# Fitting a helical minibinder to a β-sheet on RPB7

A β-sheet offers a binder a mixed surface: greasy side chains to cover, polar ones that need partners, and backbone groups exposed along strand edges. How can a pair of helices satisfy all three? Here the sheet belongs to RPB7, a subunit of DNA-directed RNA polymerase II, in a sequence from environmental samples.

Target: MYIMDDLFQTQFISEKIKVAYNRLGKDMESYFKSYVESHIEGKCRNEGYIRIGSSKVFHYSSGLLQGSDVYFTVIFEVQCCTPYEDMTLTCIVKNINKIGIRCIIQEDENPMNVFISSEHNSQLEMDKYKEGDSVQVKVLGHRYELNDTFISIIAEII

Starting binder, 64 residues: QDEEEEYEELARRFFPRLMEAIRNGQSPRNIRRMVEVMKEYFKEYSPDYGPIIAEFEEVLRRLR

Here is the predicted structure of the unmutated complex.
């Protein structure tokens, strides 16, 4: 059965969050919602790129008091973009030069920068493409580190 | 007692979300990750709920 992969899929993530004792209140859910929005969304972590505005507080533990701080384990439900080898992407051409073509997924909040190198695409004719063109690519490799604002992709044009 | 009810309620909220993700065709990789996050949470905070952990292990086994 063919399964159409969504670029952003529902994911659960776990985060240990330290809260100063004097910051405890009735509405811890709002505190954790603010935390995920400011510290996690719009950036990469091990799971991939976390979409801005997508997070919900699914669950949080009881607090563990240690000194002047209380520790919580919080489970967030998010929309996450996770790259994998041989993944097919539709992307938009943004830059063209002798060494390759750079593409993005979308203009607002782009989760991936996709590079189609002439080195990996021996039949590539640069003059056939222009900014704004839609192309399909197959992922050859990916790279991202914690807190990167996008995933880097090296791809083969289809 | 109250702790047991809380963990049972958490599992009751999670499994429908897992089934929905499966029904919507989310990748096996993504489904595995969802299960692993919840399994590790239960193992850390509720080691007494072996049957729930066994359910997570069975889901993970089927995803291989």
């Amino acid at each position: 059965m063919y399964i159409m992969d969504d670029l952003f899929q529902t994911q659960f993530i776990s985060e240990k969050i330290k809260v100063a004792y004097n910051r405890l209140g009735k509405d811890m859910e709002s505190y954790f919602k603010s935390y995920v929005e400011s510290h996690i969304e719009g950036k990469c972590r091990n799971e991939g790129y976390i979409r801005i505005g997508s997070s919900k507080v699914f669950h949080y533990s009881s607090g563990l008091l240690q000194g002047s701080d209380v520790y919580f384990t919080v489970i967030f439900e998010v929309q996450c973009c996770t790259p994998y080898e041989d993944m097919t992407l539709t992307c938009i051409v943004k830059n063209i030069n002798k060494i390759g073509i750079r593409c993005i997924i979308q203009e607002d909040e782009n989760p991936m920068n996709v590079f189609i190198s002439s080195e990996h695409n021996s039949q590539l004719e640069m003059d056939k493409y222009k900014e704004g063109d839609s192309v399909q690519v197959k992922v050859l490799g990916h790279r991202y580190e914690l807190n990167d604002t996008f995933i880097s992709i090296i791809a083969e044009i289809i | 007692q109250d702790e047991e009810e809380e963990y049972e309620e958490l599992a009751r909220r999670f499994f429908p979300r897992l089934m929905e993700a499966i029904r919507n065709g989310q990748s096996p990789r993504n489904i595995r990750r969802m299960v692993e996050v919840m399994k590790e949470y239960f193992k850390e905070y509720s080691p007494d709920y072996g049957p729930i952990i066994a359910e997570f292990e069975e889901v993970l086994r089927r995803l291989r």

All structures and effects on binding are computed predictions, and none is measured. Each round makes two edits to the working design, the best binder so far, and they carry forward only if the pair improves on it. Edited residues always belong to the binder.

## The strand around target Ser61

Q: In round 1, would you expect Glu6Arg and Tyr41Ala to help the binder engage the target? Glu6, in helix 1, has no steady contact. Tyr41, in helix 2, hydrogen-bonds to target His59 and lies against His59, Ser61, Thr73 and Ile75.

A: No, they are predicted to hinder engagement and are dropped. Arg6 only grazes target His59 and Ser62, and Ala41 just reaches Ile75. A methyl group probably leaves bare the patch that the ring covered.

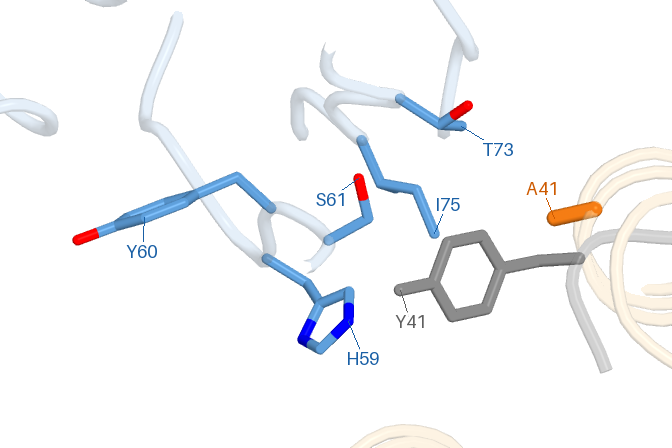
Tyr41Ala beside target His59, Ser61, Thr73 and Ile75, with the old side chain gray, the new one orange and target residues blue. These views use one predicted model apiece and draw its polar contacts as dashes; the text counts only contacts that most of the models share.

Q: Round 2 pairs Glu6Arg with Tyr45His. Tyr45, in helix 2, rests on target Ser61 and Thr73 and hydrogen-bonds to Thr73. Does the pair favour or disfavour predicted binding?

A: It favours predicted binding, and both edits enter the working design. His45 keeps the tyrosine's contacts with a smaller ring. Arg6 hydrogen-bonds to the backbone of target Tyr60, and binder Glu3 gains a bond to Ser62. Better anchoring of helix 1 may explain the gain, though neither edit is tested alone.

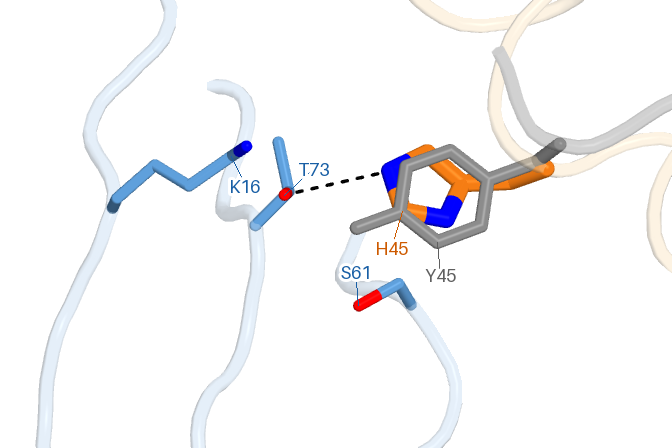
Tyr45His with target Lys16, Ser61 and Thr73.

## The connecting loop and the face of the sheet

Q: Round 3 makes Ser27Val and Pro28Gly. Ser27, in the loop, brushes target Gln9, while Pro28, in helix 2, has no steady contact. Is this variant predicted to bind more tightly than the working design?

A: No, predicted binding is essentially unchanged, so the working design stays. Val27 still only brushes Gln9, and Gly28 finds no partner. Both positions seem too peripheral to matter much.

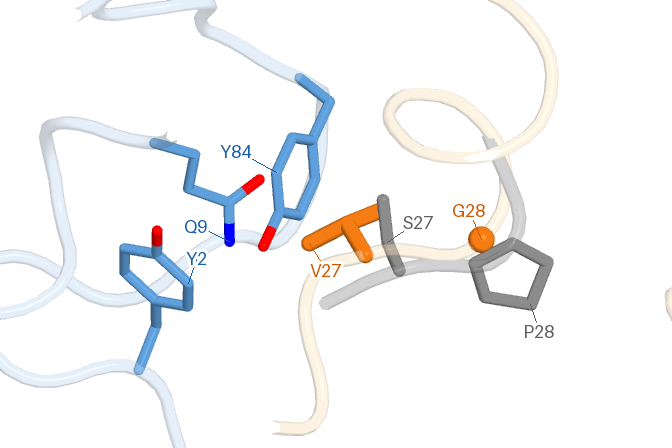
Ser27Val and Pro28Gly near target Tyr2, Gln9 and Tyr84.

Q: If we make Leu10Glu and Tyr41Phe in round 4, do we lose predicted affinity? Leu10, in helix 1, sits on target Phe58 and His59. Tyr41 now bonds to the target backbone at Tyr60 and Ser61 as well as to His59.

A: Yes, predicted affinity falls sharply, and the pair is discarded. Phe41 keeps the ring's packing but, lacking a hydroxyl, loses the hydrogen bonds. Glu10 bonds to His59 but leaves Phe58. Either the missing hydroxyl or a charge beside a hydrophobic patch could be costly.

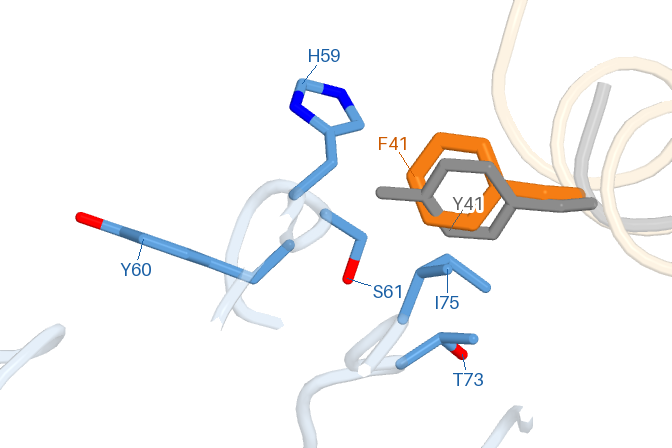
Tyr41Phe with target His59, Tyr60, Ser61, Thr73 and Ile75.

## The strand around target Gln11

Q: Round 5 makes Gln26Lys and Arg29Asp. The loop's Gln26 leans on target Gln9, and Arg29, in helix 2, skims target Tyr84. Which is expected to bind more tightly, this variant or the working design?

A: The working design is predicted to, and it stays. Lys26 hydrogen-bonds to Gln9, while Asp29 has no steady contact. These small changes do not explain the loss.

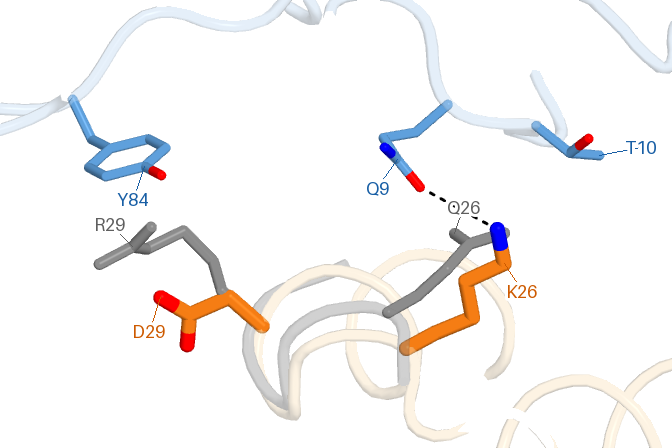
Gln26Lys and Arg29Asp near target Gln9, Thr10 and Tyr84.

Q: Would round 6's variant, Asn30Pro with Arg33Asn, be predicted to bind less well than the working design? In helix 2, Asn30 hydrogen-bonds to target Gln11 and the Thr10 backbone, while Arg33 lightly touches target Gln11, Glu47 and Thr82.

A: Yes, it is expected to bind less well and is set aside. Pro30 lies against Gln9 and Gln11, and Asn33 meets Gln11 and bonds to the target's Phe12 backbone. Proline cannot replace the amide's hydrogen bonds and may also strain the helix.

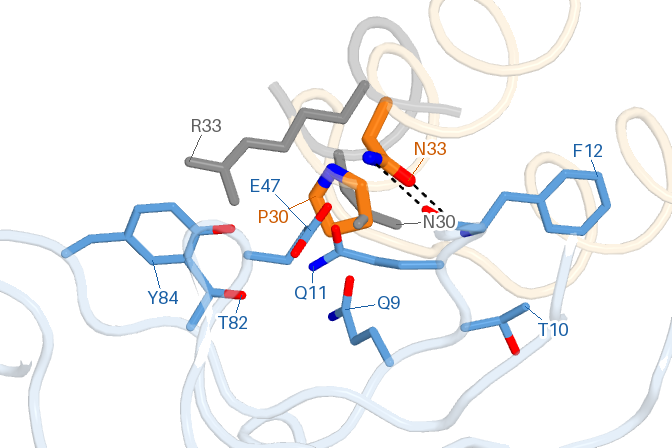
Asn30Pro and Arg33Asn with target Gln9, Thr10, Gln11, Phe12 and Glu47.

## Around target Phe12 and Glu77

Q: In round 7, would you expect Arg17Lys and Arg29Leu to help engagement? Arg17, in helix 1, covers target Phe12 and Phe58 and forms a salt bridge with Glu77. Arg29 has only its glancing contact with target Tyr84.

A: Yes, they should help, according to the prediction, and both join the working design. Lys17 keeps those contacts and also packs against Glu77. Leu29 grazes target Thr82, and the backbone of binder Met34 gains a bond to target Gln11. Lysine's slimmer tip may fit better, though Leu29 could contribute.

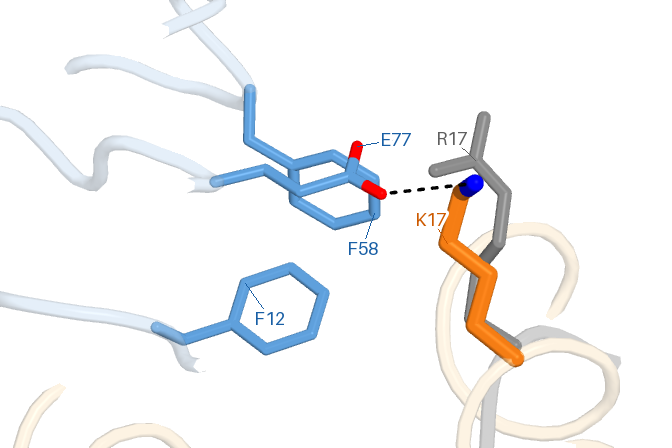
Arg17Lys with target Phe12, Phe58 and Glu77.

Q: Round 8 makes Lys17Arg and Gln26His. Lys17 spans target Phe12, Phe58 and Glu77, and Gln26 rests on target Gln9. Does the pair favour or disfavour computed binding?

A: It disfavours predicted binding and is not kept. Arg17 holds the salt bridge but loses the packing, whereas His26 adds contact with target Thr10, including a backbone bond. This fits a preference for lysine at 17, without clearing His26, since arginine did reach both rings earlier.

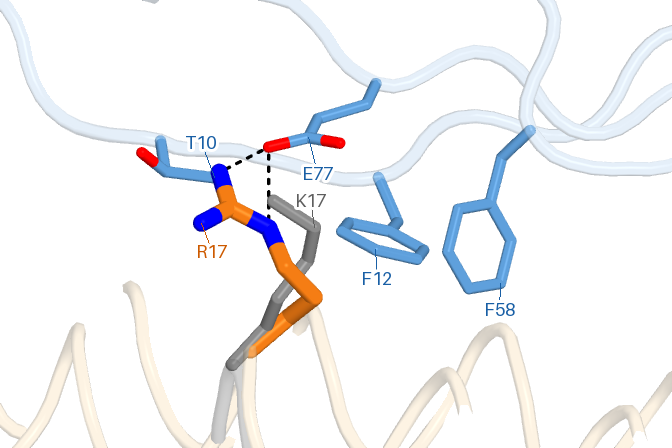
Lys17Arg with target Thr10, Phe12, Phe58 and Glu77.

## Helix 2 and the target's Thr10 backbone

Q: Round 9 makes Asn30Leu and Met38Leu. Asn30 bonds to target Thr10 and Gln11, and Met38, in helix 2, lies on target Ile75. Is the variant expected to bind more tightly than the working design?

A: No, modelled binding is much weaker, and neither edit survives. Leu30 contacts target Gln9, Gln11 and Thr82 and bonds to Gln11 through its backbone, but the Thr10 bond is gone. Branched Leu38 scarcely reaches Ile75. Lost polar pairing and poorer packing probably add up.

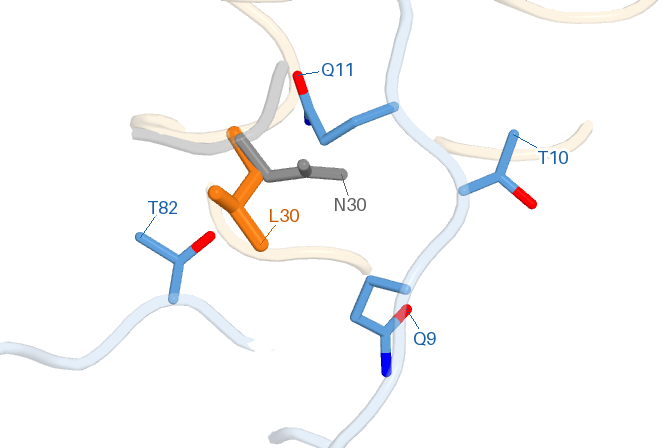
Asn30Leu with target Gln9, Thr10, Gln11 and Thr82.

Q: Round 10 combines Gln26His with Asn30Leu, replacing the residues that meet target Gln9, Thr10 and Gln11. Do we lose modelled affinity?

A: Yes, computed affinity falls, so the working design stands. His26 lies against Gln9 and Thr10. Leu30 meets Gln9 and Thr82 and bonds to Gln11 by its backbone, again without the Thr10 bond. As with proline, nonpolar contact seems a poor substitute for asparagine's amide.

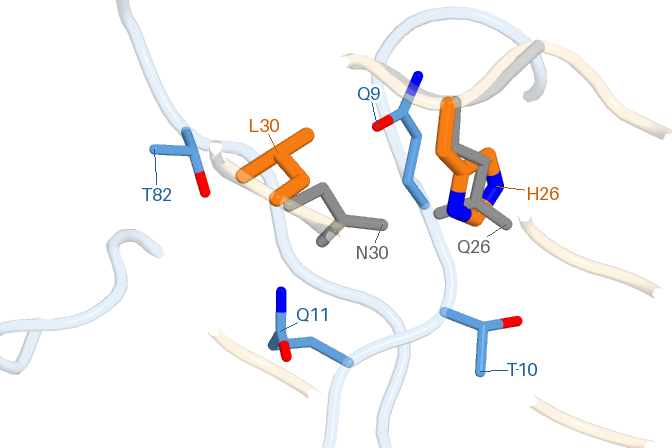
Asn30Leu and Gln26His with target Gln9, Thr10, Gln11 and Thr82.

## From target Phe58 to Ser62

Q: Round 11 makes Tyr7His and His45Gln. Tyr7, in helix 1, rests on target His59, and His45 covers target Ser61 and Thr73, bonding to the latter. Which is predicted to bind more tightly, the variant or the working design?

A: The prediction favours the working design, which is retained. His7 only grazes His59, Gln45 only grazes Ser61, and binder Tyr41 loses its bonds to the target backbone. Tyrosine and histidine both reach Thr73 from position 45, suggesting that a ring helps there.

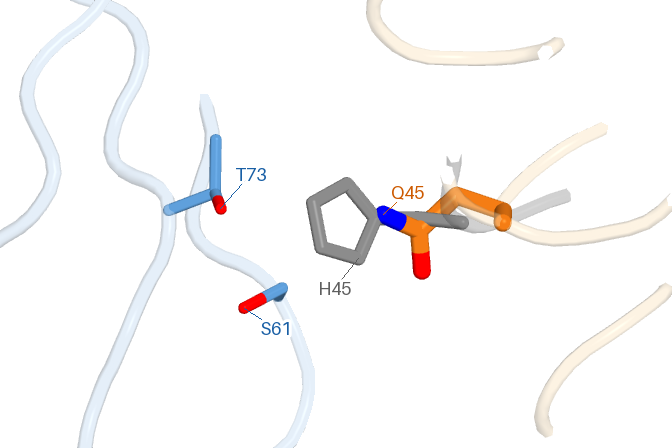
His45Gln with target Ser61 and Thr73.

Q: Would round 12's variant, Glu3Leu with Tyr7His, be expected to bind less well? Glu3, in helix 1, hydrogen-bonds to target Ser62, and Tyr7 lies on target His59.

A: Yes, it is predicted to bind less well and is dropped. Leu3 cannot bond to the serine hydroxyl, and His7 has no steady contact. Binder Tyr41 again loses its backbone bonds, so the larger ring at 7 may help seat this region.

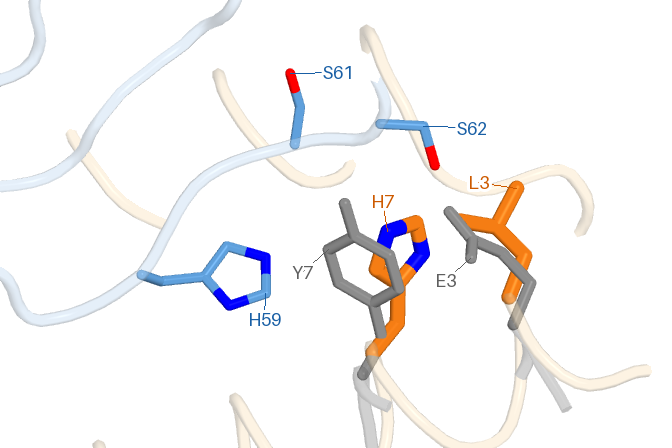
Tyr7His and Glu3Leu near target His59, Ser61 and Ser62.

Q: In round 13, would you expect Leu10Phe and Arg13Ser to help engagement? Leu10 sits on target Phe58 and His59. Arg13, also in helix 1, lies along Phe58 and bonds to its backbone.

A: No, they are predicted to hinder it severely and are discarded. Phe10 keeps both partners, and Ser13 touches Phe58 without the backbone bond. Serine is probably too short to make that bond, and the bulkier Phe10 may also shift the helix.

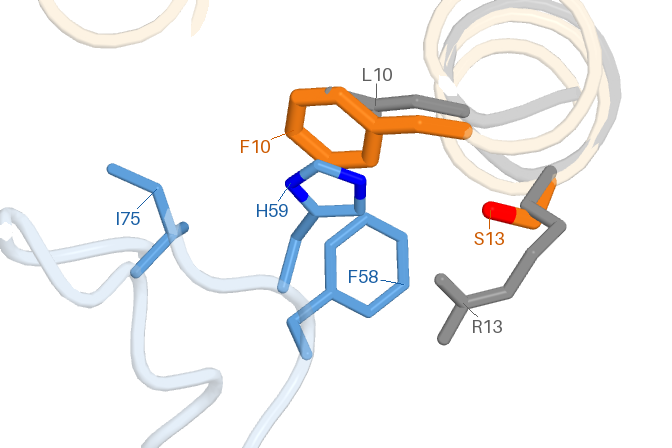
Leu10Phe and Arg13Ser with target Phe58, His59 and Ile75.

## The target's Glu47 loop and Tyr60 backbone

Q: Round 14 makes Ala11Lys and Arg33Asn. Ala11, in helix 1, has no steady contact, while Arg33 now bonds to the backbone of target Glu47. Does the pair favour or disfavour predicted binding?

A: It disfavours modelled binding and is not adopted. Lys11 finds no partner, Asn33 merely brushes target Gln11, and binder Asn30 loses its bond to Gln11. Asparagine apparently lacks the reach for the Glu47 loop.

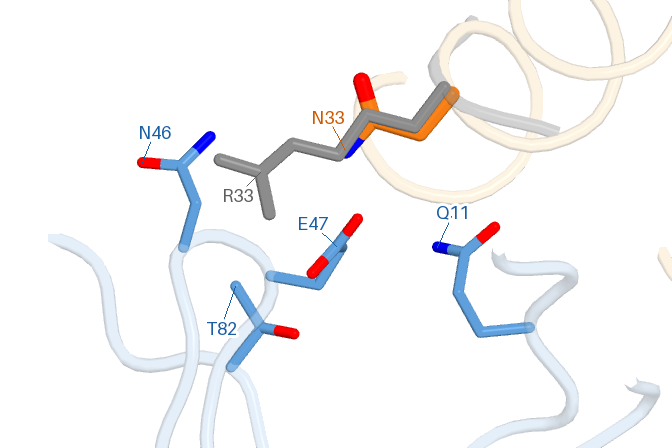
Arg33Asn with target Gln11, Asn46, Glu47 and Thr82.

Q: Round 15 combines Arg33Asn with Tyr41Ala. Arg33 holds the target's Glu47 backbone, and Tyr41 spans target His59 to Ser61, Thr73 and Ile75. Is the variant expected to bind more tightly than the working design?

A: No, predicted binding is far weaker, and the working design stays. Asn33 bonds to target Gln11 instead, and Ala41 retains only a trace of contact with Ile75. The salt bridge from binder Glu44 to target Lys16 and the bond from binder His45 to Thr73 also vanish, suggesting that Tyr41 steadies its neighbours.

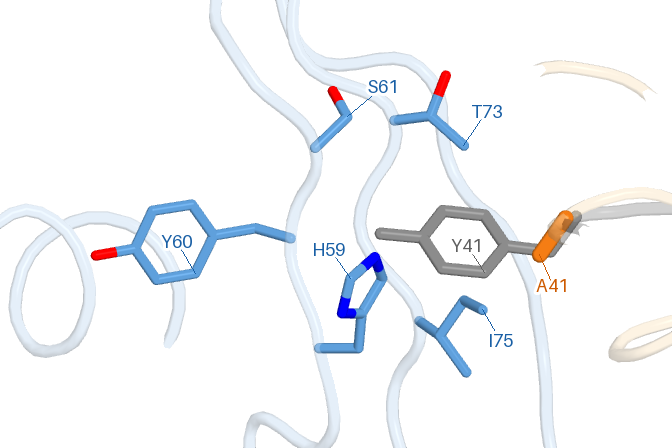
Tyr41Ala with target His59, Tyr60, Ser61, Thr73 and Ile75.

Q: If we make Arg6Glu and Ser46Ala in round 16, do we lose computed affinity? Arg6 bonds to the backbone of target Tyr60, and Ser46, in a loop, has no steady contact.

A: Yes, predicted affinity falls, and the pair is dropped. Ala46 finds no partner, Glu6 just grazes target His59, and binder Glu3 loses its bond to Ser62. Glutamate cannot donate a hydrogen bond as arginine does, which likely loosens helix 1.

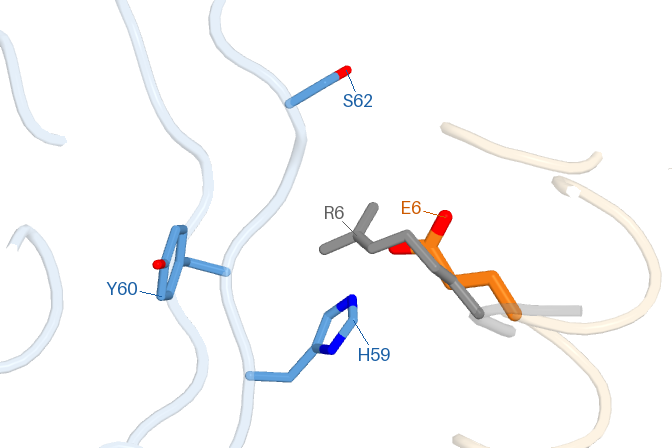
Arg6Glu with target His59, Tyr60 and Ser62.

## The whole interface

The best design comes from round 7 and carries Glu6Arg, Arg17Lys, Arg29Leu and Tyr45His. It is predicted to bind far better than the starting binder, with a confidently modelled interface.

Final binder: QDEEERYEELARRFFPKLMEAIRNGQSPLNIRRMVEVMKEYFKEHSPDYGPIIAEFEEVLRRLR

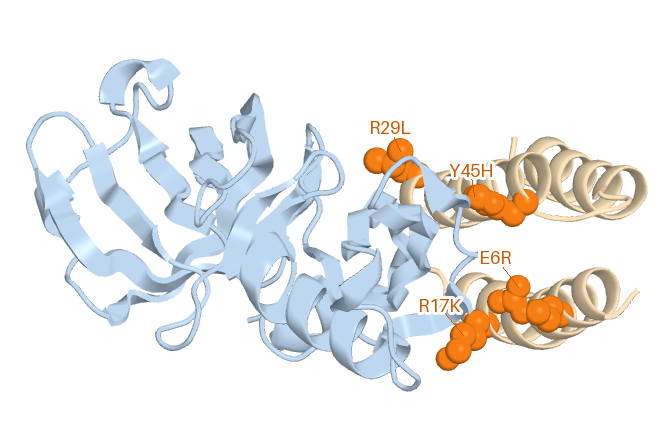
The final complex, with the target pale blue, the binder pale orange and side chains that differ from the start as orange spheres.

Because the edits come in pairs, each preference is an inference. The predictions favour a hydrophobic centre, with binder Leu10, Phe14, Met34, Val37 and Met38 covering target Phe12, Phe58 and Ile75. Beside it they favour tyrosine at 41 for both ring and hydroxyl, tyrosine at 7 against target His59, and a polar ring at 45 over target Thr73.

Around that centre, they favour donors that reach the target's backbone: binder Arg6 to Tyr60, Arg13 to Phe58, Asn30 to Thr10 and Arg33 to Glu47. Binder Lys17 and Glu44 complement the charges of target Glu77 and Lys16, while binder Glu3 meets Ser62 and Gln26 meets Gln9. The changes to avoid, by these predictions, are shortening the arginines, stripping position 41 of its ring or hydroxyl, putting charge or extra bulk at 10, and trading the amide at 30 for a nonpolar side chain.